The binder covers a largely nonpolar helix face on a staphylococcal DUF1659 domain-containing protein, along with a neighboring strand and the loop between them. Every structure and binding outcome here was computed, and none was measured in the lab.

Target sequence: MNGINQLTVTFSRSFAGPDGKVKNFSRRFANINPQATTEQIKAFKVALENMLGEQFTTIELNKSEIVH

Starting nanobody: EVQLLESGGGLVQPGGSLRLSCAASGRTSSIYMMGWFRQAPGKGREFVATIFDLVGVTYYGDSVKGRFTISRDNSKNTAYLQMNSLRAEDTAVYYCAAVSKRRGSSLSSGVDSYWGQGTQVTVSS

Folding the sequences together gives this model.
């Protein structure tokens, strides 16, 4: 049975909240094509920022795989 | 550049279904992302769904998750929104949106957005 790679992408932005503490805003996308290139993920970020009127400063990639 | 034309809106009973279409024309090969927004009377524009084929993303607003499905037929440059289990609160004008690569830019550095004129969906008994 072939292994299954799973890729989750999180885009986030940190900012100072009204109490002065660092707050985090993020959007998480599970089940991204694990063959997606960094360029394609960055293009997704830019397109999503434009469509939603948001901005993100951080890209996190969480990758899991099944080892045979 | 890119023109978007929505169709498929109408009057439907609660629990019913509709399928919206958004046909893109013009510079369609530059489009990376298509999506749907809606606006009910007296409310702001609400995100409904988006599709980004290059990385295999479909993404839904919380209020429609599990009931609506976005898809795209690239051979026809058309995005679809299948709306099932419709409720009165789904009544709105539904707008198609697209994001394209700006001419002269890299894939990740410059984009333009485009909006359709909207199609009315009314869910009423």
């Amino acid at each position: 049975m072939n292994g299954i790679n799973q890729l989750t992408v999180t885009f986030s932005r940190s900012f100072a909240g009204p109490d002065g503490k660092v707050k985090n805003f993020s959007r998480r996308f599970a089940n991204i094509n694990p063959q997606a290139t960094t360029e394609q993920i960055k293009a997704f970020k830019v397109a999503l920022e434009n469509m939603l009127g948001e901005q993100f400063t951080t890209i996190e990639l969480n990758k899991s795989e099944i080892v045979h | 550049e890119v023109q978007l034309l929505e169709s498929g809106g109408g009057l439907v009973q609660p629990g019913g279904s509709l399928r919206l279409s958004c046909a893109a024309s013009g510079r369609t090969s530059s489009i990376y992302m298509m999506g749907w927004f809606r606006q009910a009377p007296g409310k702001g524009r609400e995100f409904v769904a988006t599709i980004f084929d290059l990385v295999g993303v479909t993404y839904y607003g919380d209020s429609v998750k599990g009931r609506f499905t976005i898809s795209r037929d690239n051979s026809k440059n058309t995005a679809y929104l299948q709306m099932n289990s419709l409720r009165a609160e789904d009544t709105a004008v539904y707008y198609c949106a697209a994001v394209s690569k700006r001419r002269g830019s890299s894939l990740s550095s410059g984009v333009d957005s485009y909006w359709g004129q909207g199609t009315q969906v009314t869910v009423s008994s």

Numbering is sequential along each chain and follows no antibody scheme. All substitutions were in the binder.

## Design 1: M33->W

With M33->W, the binder was predicted to grip the target worse. The CDR1 methionine had lain against target F44, A47, L48 and M51, whereas tryptophan kept only A47 and M51. Although binder L54 gained contact with target Q40, the rigid ring probably fitted the helix less well than a flexible chain. M33 stayed.

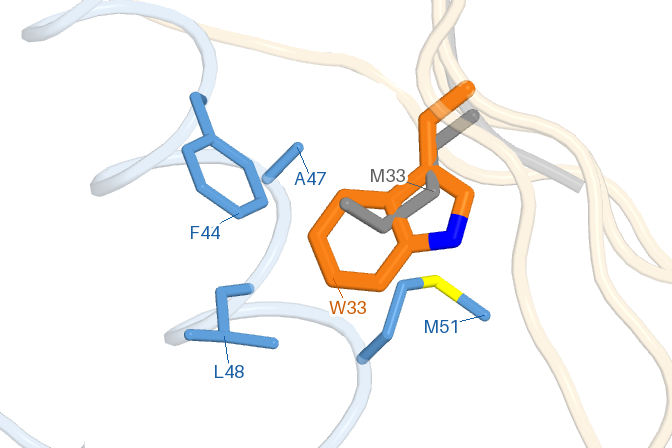
M33->W is shown with the old side chain gray, the new one orange, and target F44, A47, L48 and M51 blue. The close-ups each come from a single predicted structure, whose polar contacts are dashed; some don't hold up in repeat predictions, and the text doesn't count them.

## Design 2: F52->P

Predicted binding after F52->P was far worse than that of the working design. The CDR2 phenylalanine had covered target A43, F44 and A47, and the variant could not be placed reliably. Proline removed that aromatic cover and may have distorted the backbone.

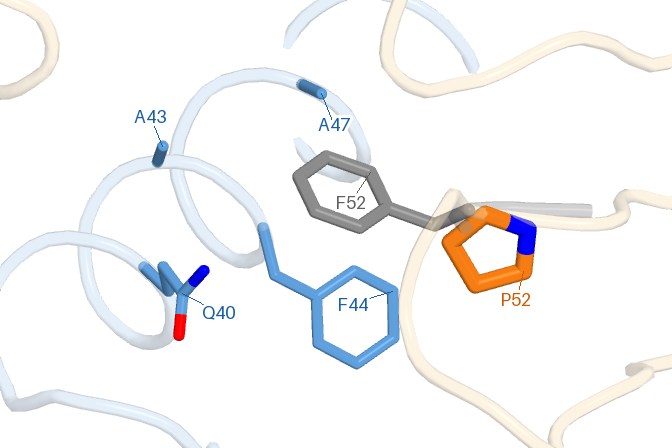
F52->P is shown with target Q40, A43, F44 and A47.

## Design 3: S108->Y

Computed affinity improved with S108->Y, which entered the working design. In CDR3, serine had met only target K42, while tyrosine also reached E39 and A43. In this background, the broader contact may have outweighed two losses: binder F37's contact with target L52, and binder S113's hydrogen bond to target N50.

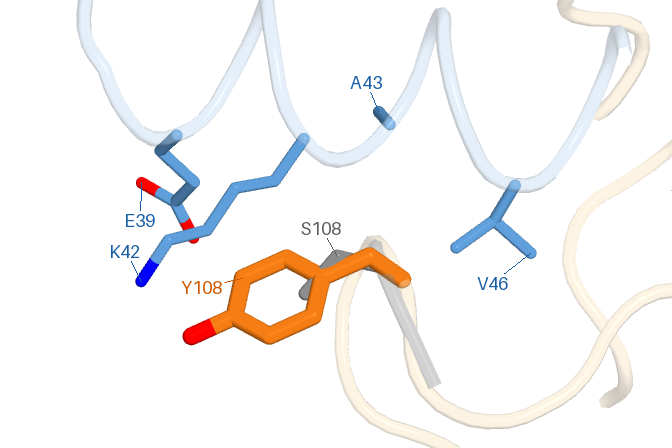
S108->Y appears beside target E39, K42, A43 and V46.

## Design 4: G35->R and L107->F

The predicted verdict on G35->R with L107->F was greatly reduced binding. Binder G35 in CDR1 had grazed target M51, and binder L107 in CDR3 had rested on target E39 and A43. No dependable binding arrangement emerged. Arginine may have forced bulk and charge into a tight nonpolar space, but neither substitution was tested alone.

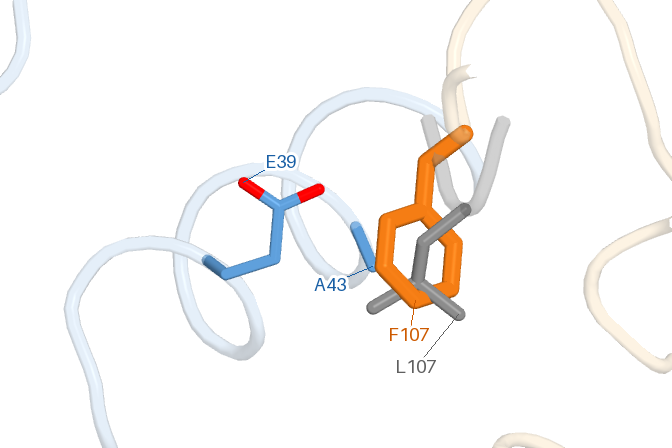
L107->F is shown with target E39 and A43.

## Design 5: Y59->R

Y59->R yielded a much looser binder in the prediction. The CDR2 tyrosine had hydrogen-bonded to target R27 and leaned on both R27 and F29. With arginine, the binder's placement became uncertain, plausibly because a positive charge replaced an aromatic ring beside the positive R27.

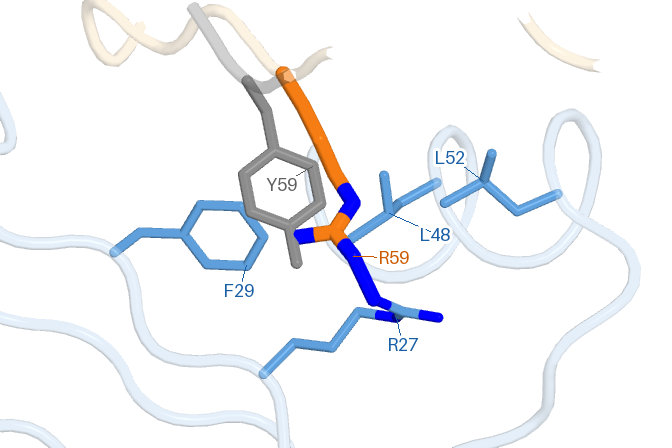
Y59->R appears with target R27, F29, L48 and L52.

## Design 6: L54->I and S113->D

The variant with L54->I and S113->D was expected to bind far less avidly than the working design. In CDR2, isoleucine settled against target Q40, which leucine had only brushed, while CDR3 position 113 remained marginal to target N50. Binder Y32 gained target A43, but binder M33 lost target F44. That loss may have mattered, though it could not be assigned to either substitution.

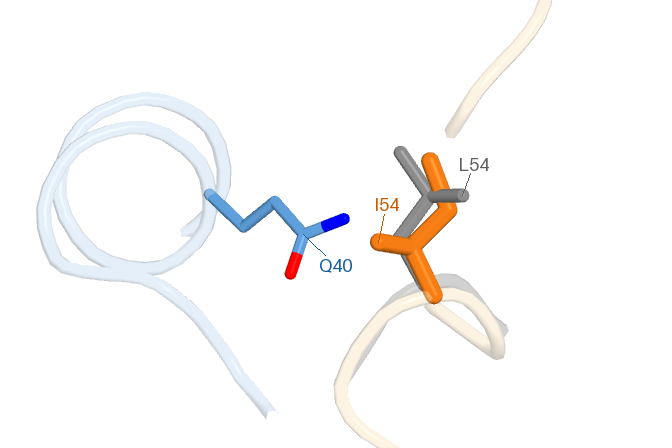
L54->I is shown beside target Q40.

## Design 7: Y32->Q and V55->I

With Y32->Q and V55->I, the binder was modelled as gripping better, and both were carried forward. In CDR1, glutamine gave up tyrosine's contact with target A47 and only skimmed A43. In CDR2, isoleucine kept valine's contacts with target I32, A36, Q40 and F44, plus the backbone-to-backbone hydrogen bond with N33. Binder L54 gained target Q40, and binder V57 lost target F29. Isoleucine may have filled its site better, but the contacts did not establish the cause.

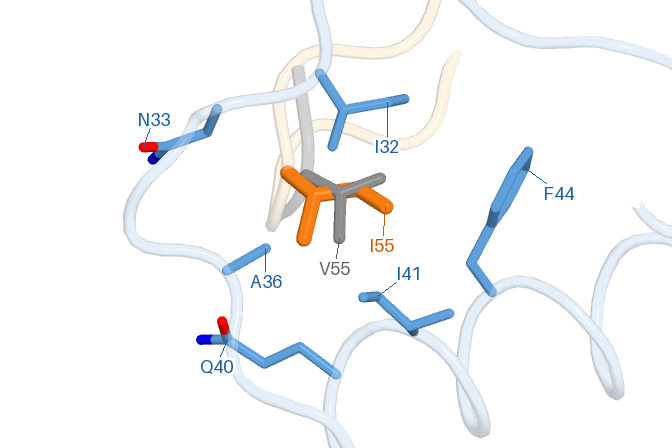
V55->I appears among target I32, N33, A36, Q40, I41 and F44.

## Design 8: L107->I

Predicted binding after L107->I was on par with that of the working design, which kept leucine. Isoleucine made only glancing contact with target E39, A43 and V46, where leucine had rested on the first two, and binder Y108 lost target A43. This end of the helix apparently tolerated looser packing.

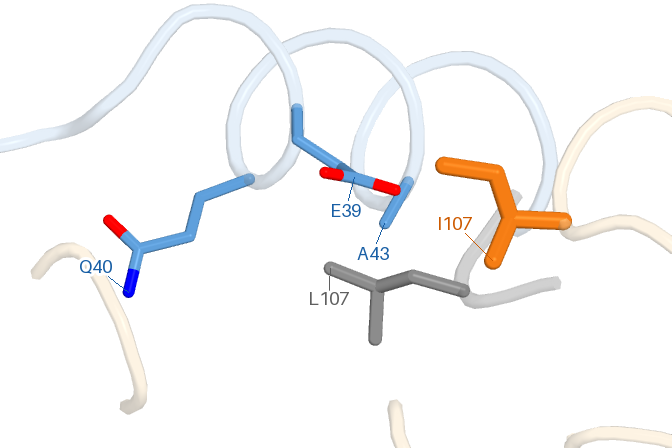
L107->I is shown with target E39, Q40 and A43.

## Design 9: F52->Y

Computed affinity was essentially unaltered by F52->Y, and phenylalanine stayed. Tyrosine held on to target F44 but lost A43 and A47, suggesting that an aromatic ring against F44 was the more important feature.

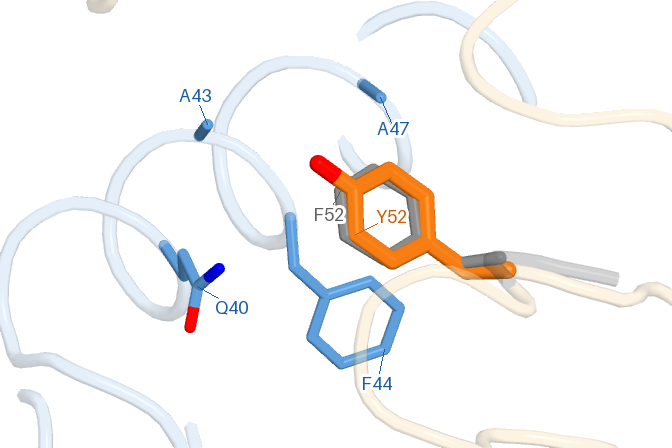
F52->Y appears beside target Q40, A43, F44 and A47.

## Design 10: F52->V and I55->M

The computed verdict on F52->V with I55->M was sharply reduced binding. Both original residues had contacted target F44, with binder I55 also anchoring the target loop, and the variant gave no trustworthy complex. Removing the ring while reshaping its neighbor may have disrupted their shared patch, but their effects could not be separated.

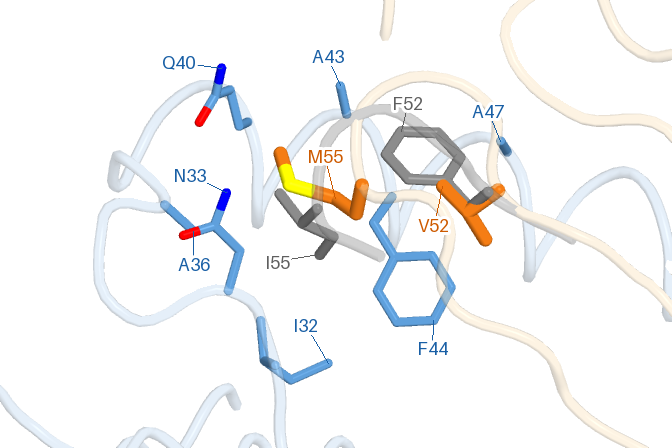
I55->M and F52->V are laid onto the earlier design's pose, with target I32, N33, A36, Q40, A43, F44 and A47.

## Design 11: Y59->W

Y59->W yielded a binder predicted to be roughly equivalent to the working design, and was not adopted. Tryptophan lost the hydrogen bond to target R27 but still lay against R27 and F29, and added L48 and L52. Binder V99 lost target N50. Wider nonpolar contact may have balanced those losses.

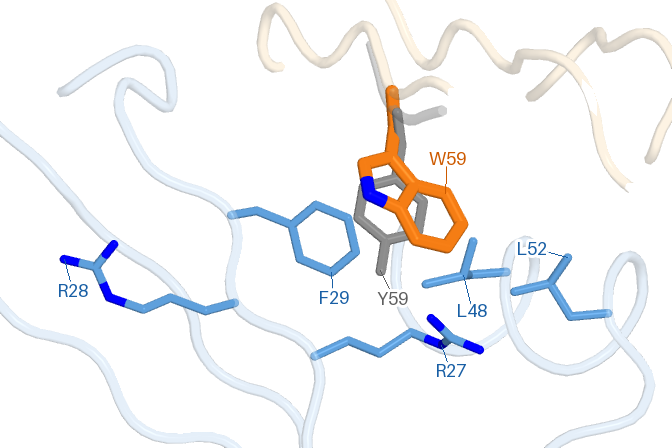
Y59->W is shown with target R27, R28, F29, L48 and L52.

## Design 12: G35->S and V57->G

The variant with G35->S and V57->G was predicted to bind much less avidly than the working design. Binder S35 and A97 both gained contact with target M51, while binder V99 lost target N50. In CDR2, glycine gave up valine's hold on target I32 and F44. The resulting gap was a plausible cause, although the pairing left that unproven.

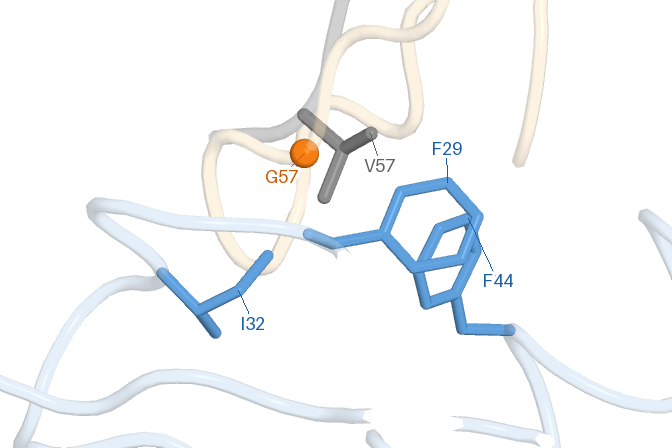
V57->G appears with target F29, I32 and F44.

## Design 13: T50->L

With T50->L, the predicted grip was better, and leucine joined the working design. The CDR2 threonine had scarcely reached target L48 and M51, whereas leucine sat against M51. A longer, nonpolar side chain probably suited this hydrophobic stretch of helix.

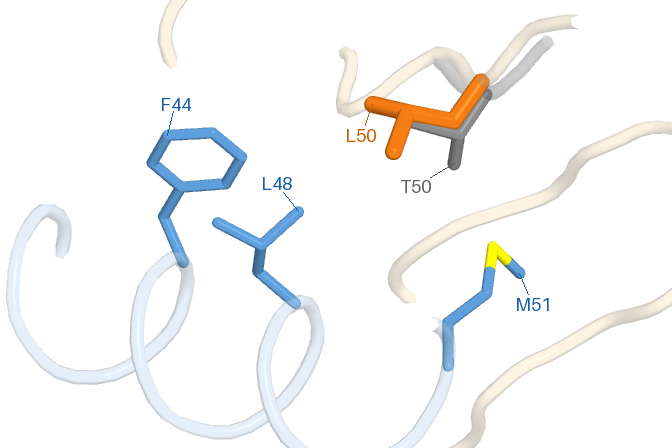
T50->L is shown beside target F44, L48 and M51.

## Design 14: L50->P

Modelled binding after L50->P was far worse than that of the working design. Proline lost target M51 and found no stable replacement. Binder L54 also lost target Q40, and binder Y59 lost its packing and hydrogen bond with target R27. New contacts from binder F47, A97 and S113 to target L48, M51 and N50, respectively, did not compensate. Proline may have disturbed the strand supporting CDR2.

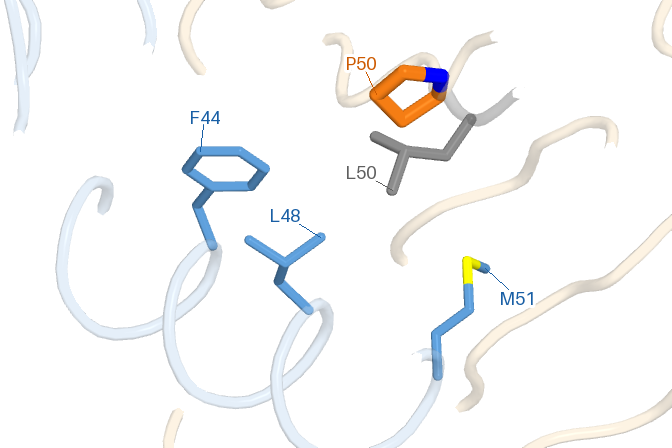
L50->P appears with target F44, L48 and M51.

## Design 15: F52->Y

Predicted affinity was about the same with F52->Y, now in the binder carrying L50. Tyrosine again kept target F44 and lost A43 and A47, this time adding a hydrogen bond to the F44 backbone. The exchange brought no evident advantage, and phenylalanine remained.

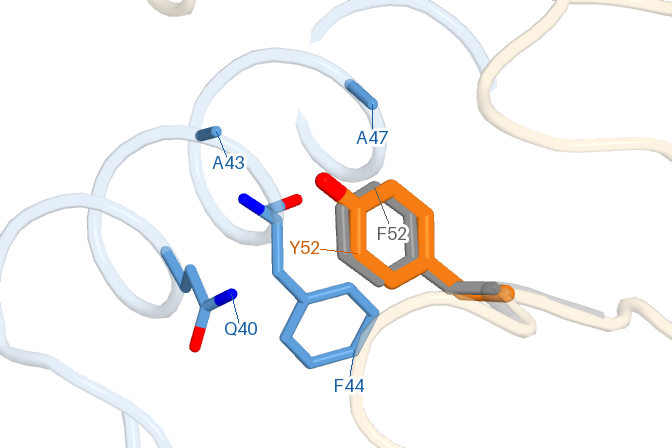
F52->Y is shown with target Q40, A43, F44 and A47.

## Design 16: Y108->K and D112->S

The predicted verdict on Y108->K with D112->S was essentially unchanged binding, and neither was kept. Tyrosine had covered target E39, K42, A43 and V46, while lysine made no lasting contact. Binder L107 lost target E39, and CDR3 position 112 stayed at the fringe of target N50. The contacts did not explain why these losses cost so little.

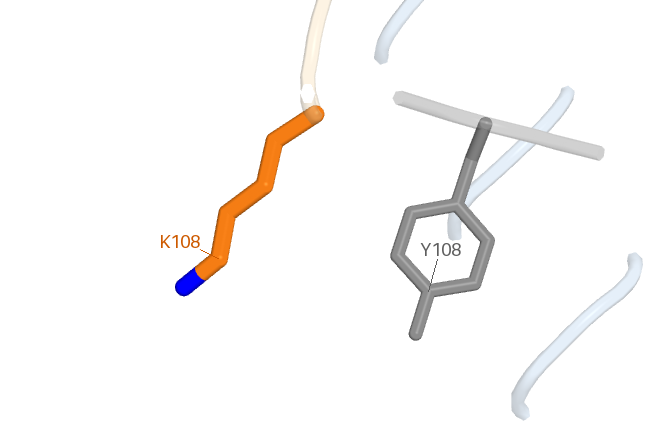
Y108->K is shown with the old binder laid onto the new pose and no target residue close enough to draw.

## Design 17: Y108->S

The reversion Y108->S yielded a binder computed to be about equivalent to the working design, which retained tyrosine. Serine kept target K42 and hydrogen-bonded to E39, giving up A43 and V46. That bond, or the substitutions adopted since design 3, may have made the ring dispensable.

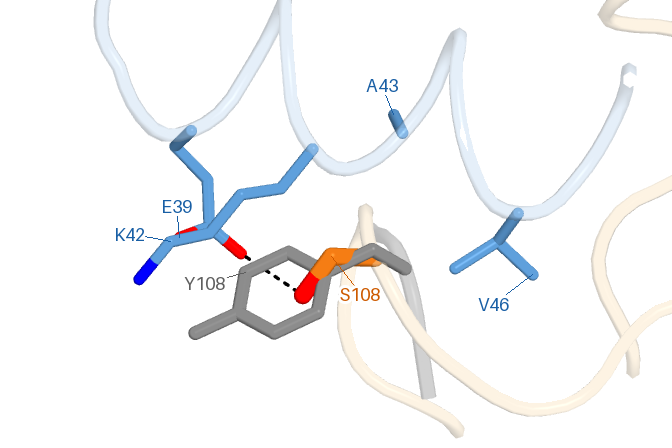
Y108->S appears beside target E39, K42, A43 and V46.

## The resulting binder and the target's preferences

Design 13 was the best overall. It carried Y32->Q, T50->L, V55->I and S108->Y, and was predicted to bind far better than the starting nanobody, with a confidently modelled interface.

Final sequence: EVQLLESGGGLVQPGGSLRLSCAASGRTSSIQMMGWFRQAPGKGREFVALIFDLIGVTYYGDSVKGRFTISRDNSKNTAYLQMNSLRAEDTAVYYCAAVSKRRGSSLYSGVDSYWGQGTQVTVSS

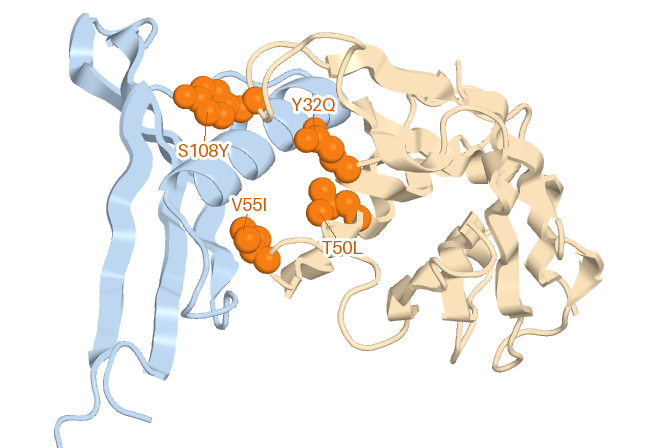
The whole final complex is shown with the target pale blue, the binder pale orange, and side chains that differ from the start as orange spheres.

The predictions favored close nonpolar cover of target F44, A47 and M51. At binder position 33, flexible methionine did better than tryptophan, and at 50, leucine did better than threonine. Position 52 accepted either phenylalanine or tyrosine. Branched aliphatic residues at binder 55 and 57 bridged target I32 and F44, with the backbone of 55 bonded to target N33. Binder F37, F47 and V99 completed the cover around target M51 and L52 but were never varied.

Beside target R27 and F29, the predictions favored an aromatic ring at binder 59, with or without a hydrogen bond. The CDR3 edge was more permissive: 107 accepted leucine or isoleucine, and tyrosine at 108 helped early but was later replaceable.

The predictions argued against proline at binder 50 or 52 and arginine at 59. They also disfavored G35->R with L107->F, L54->I with S113->D, F52->V with I55->M, and G35->S with V57->G, though that evidence applied only to the pairs.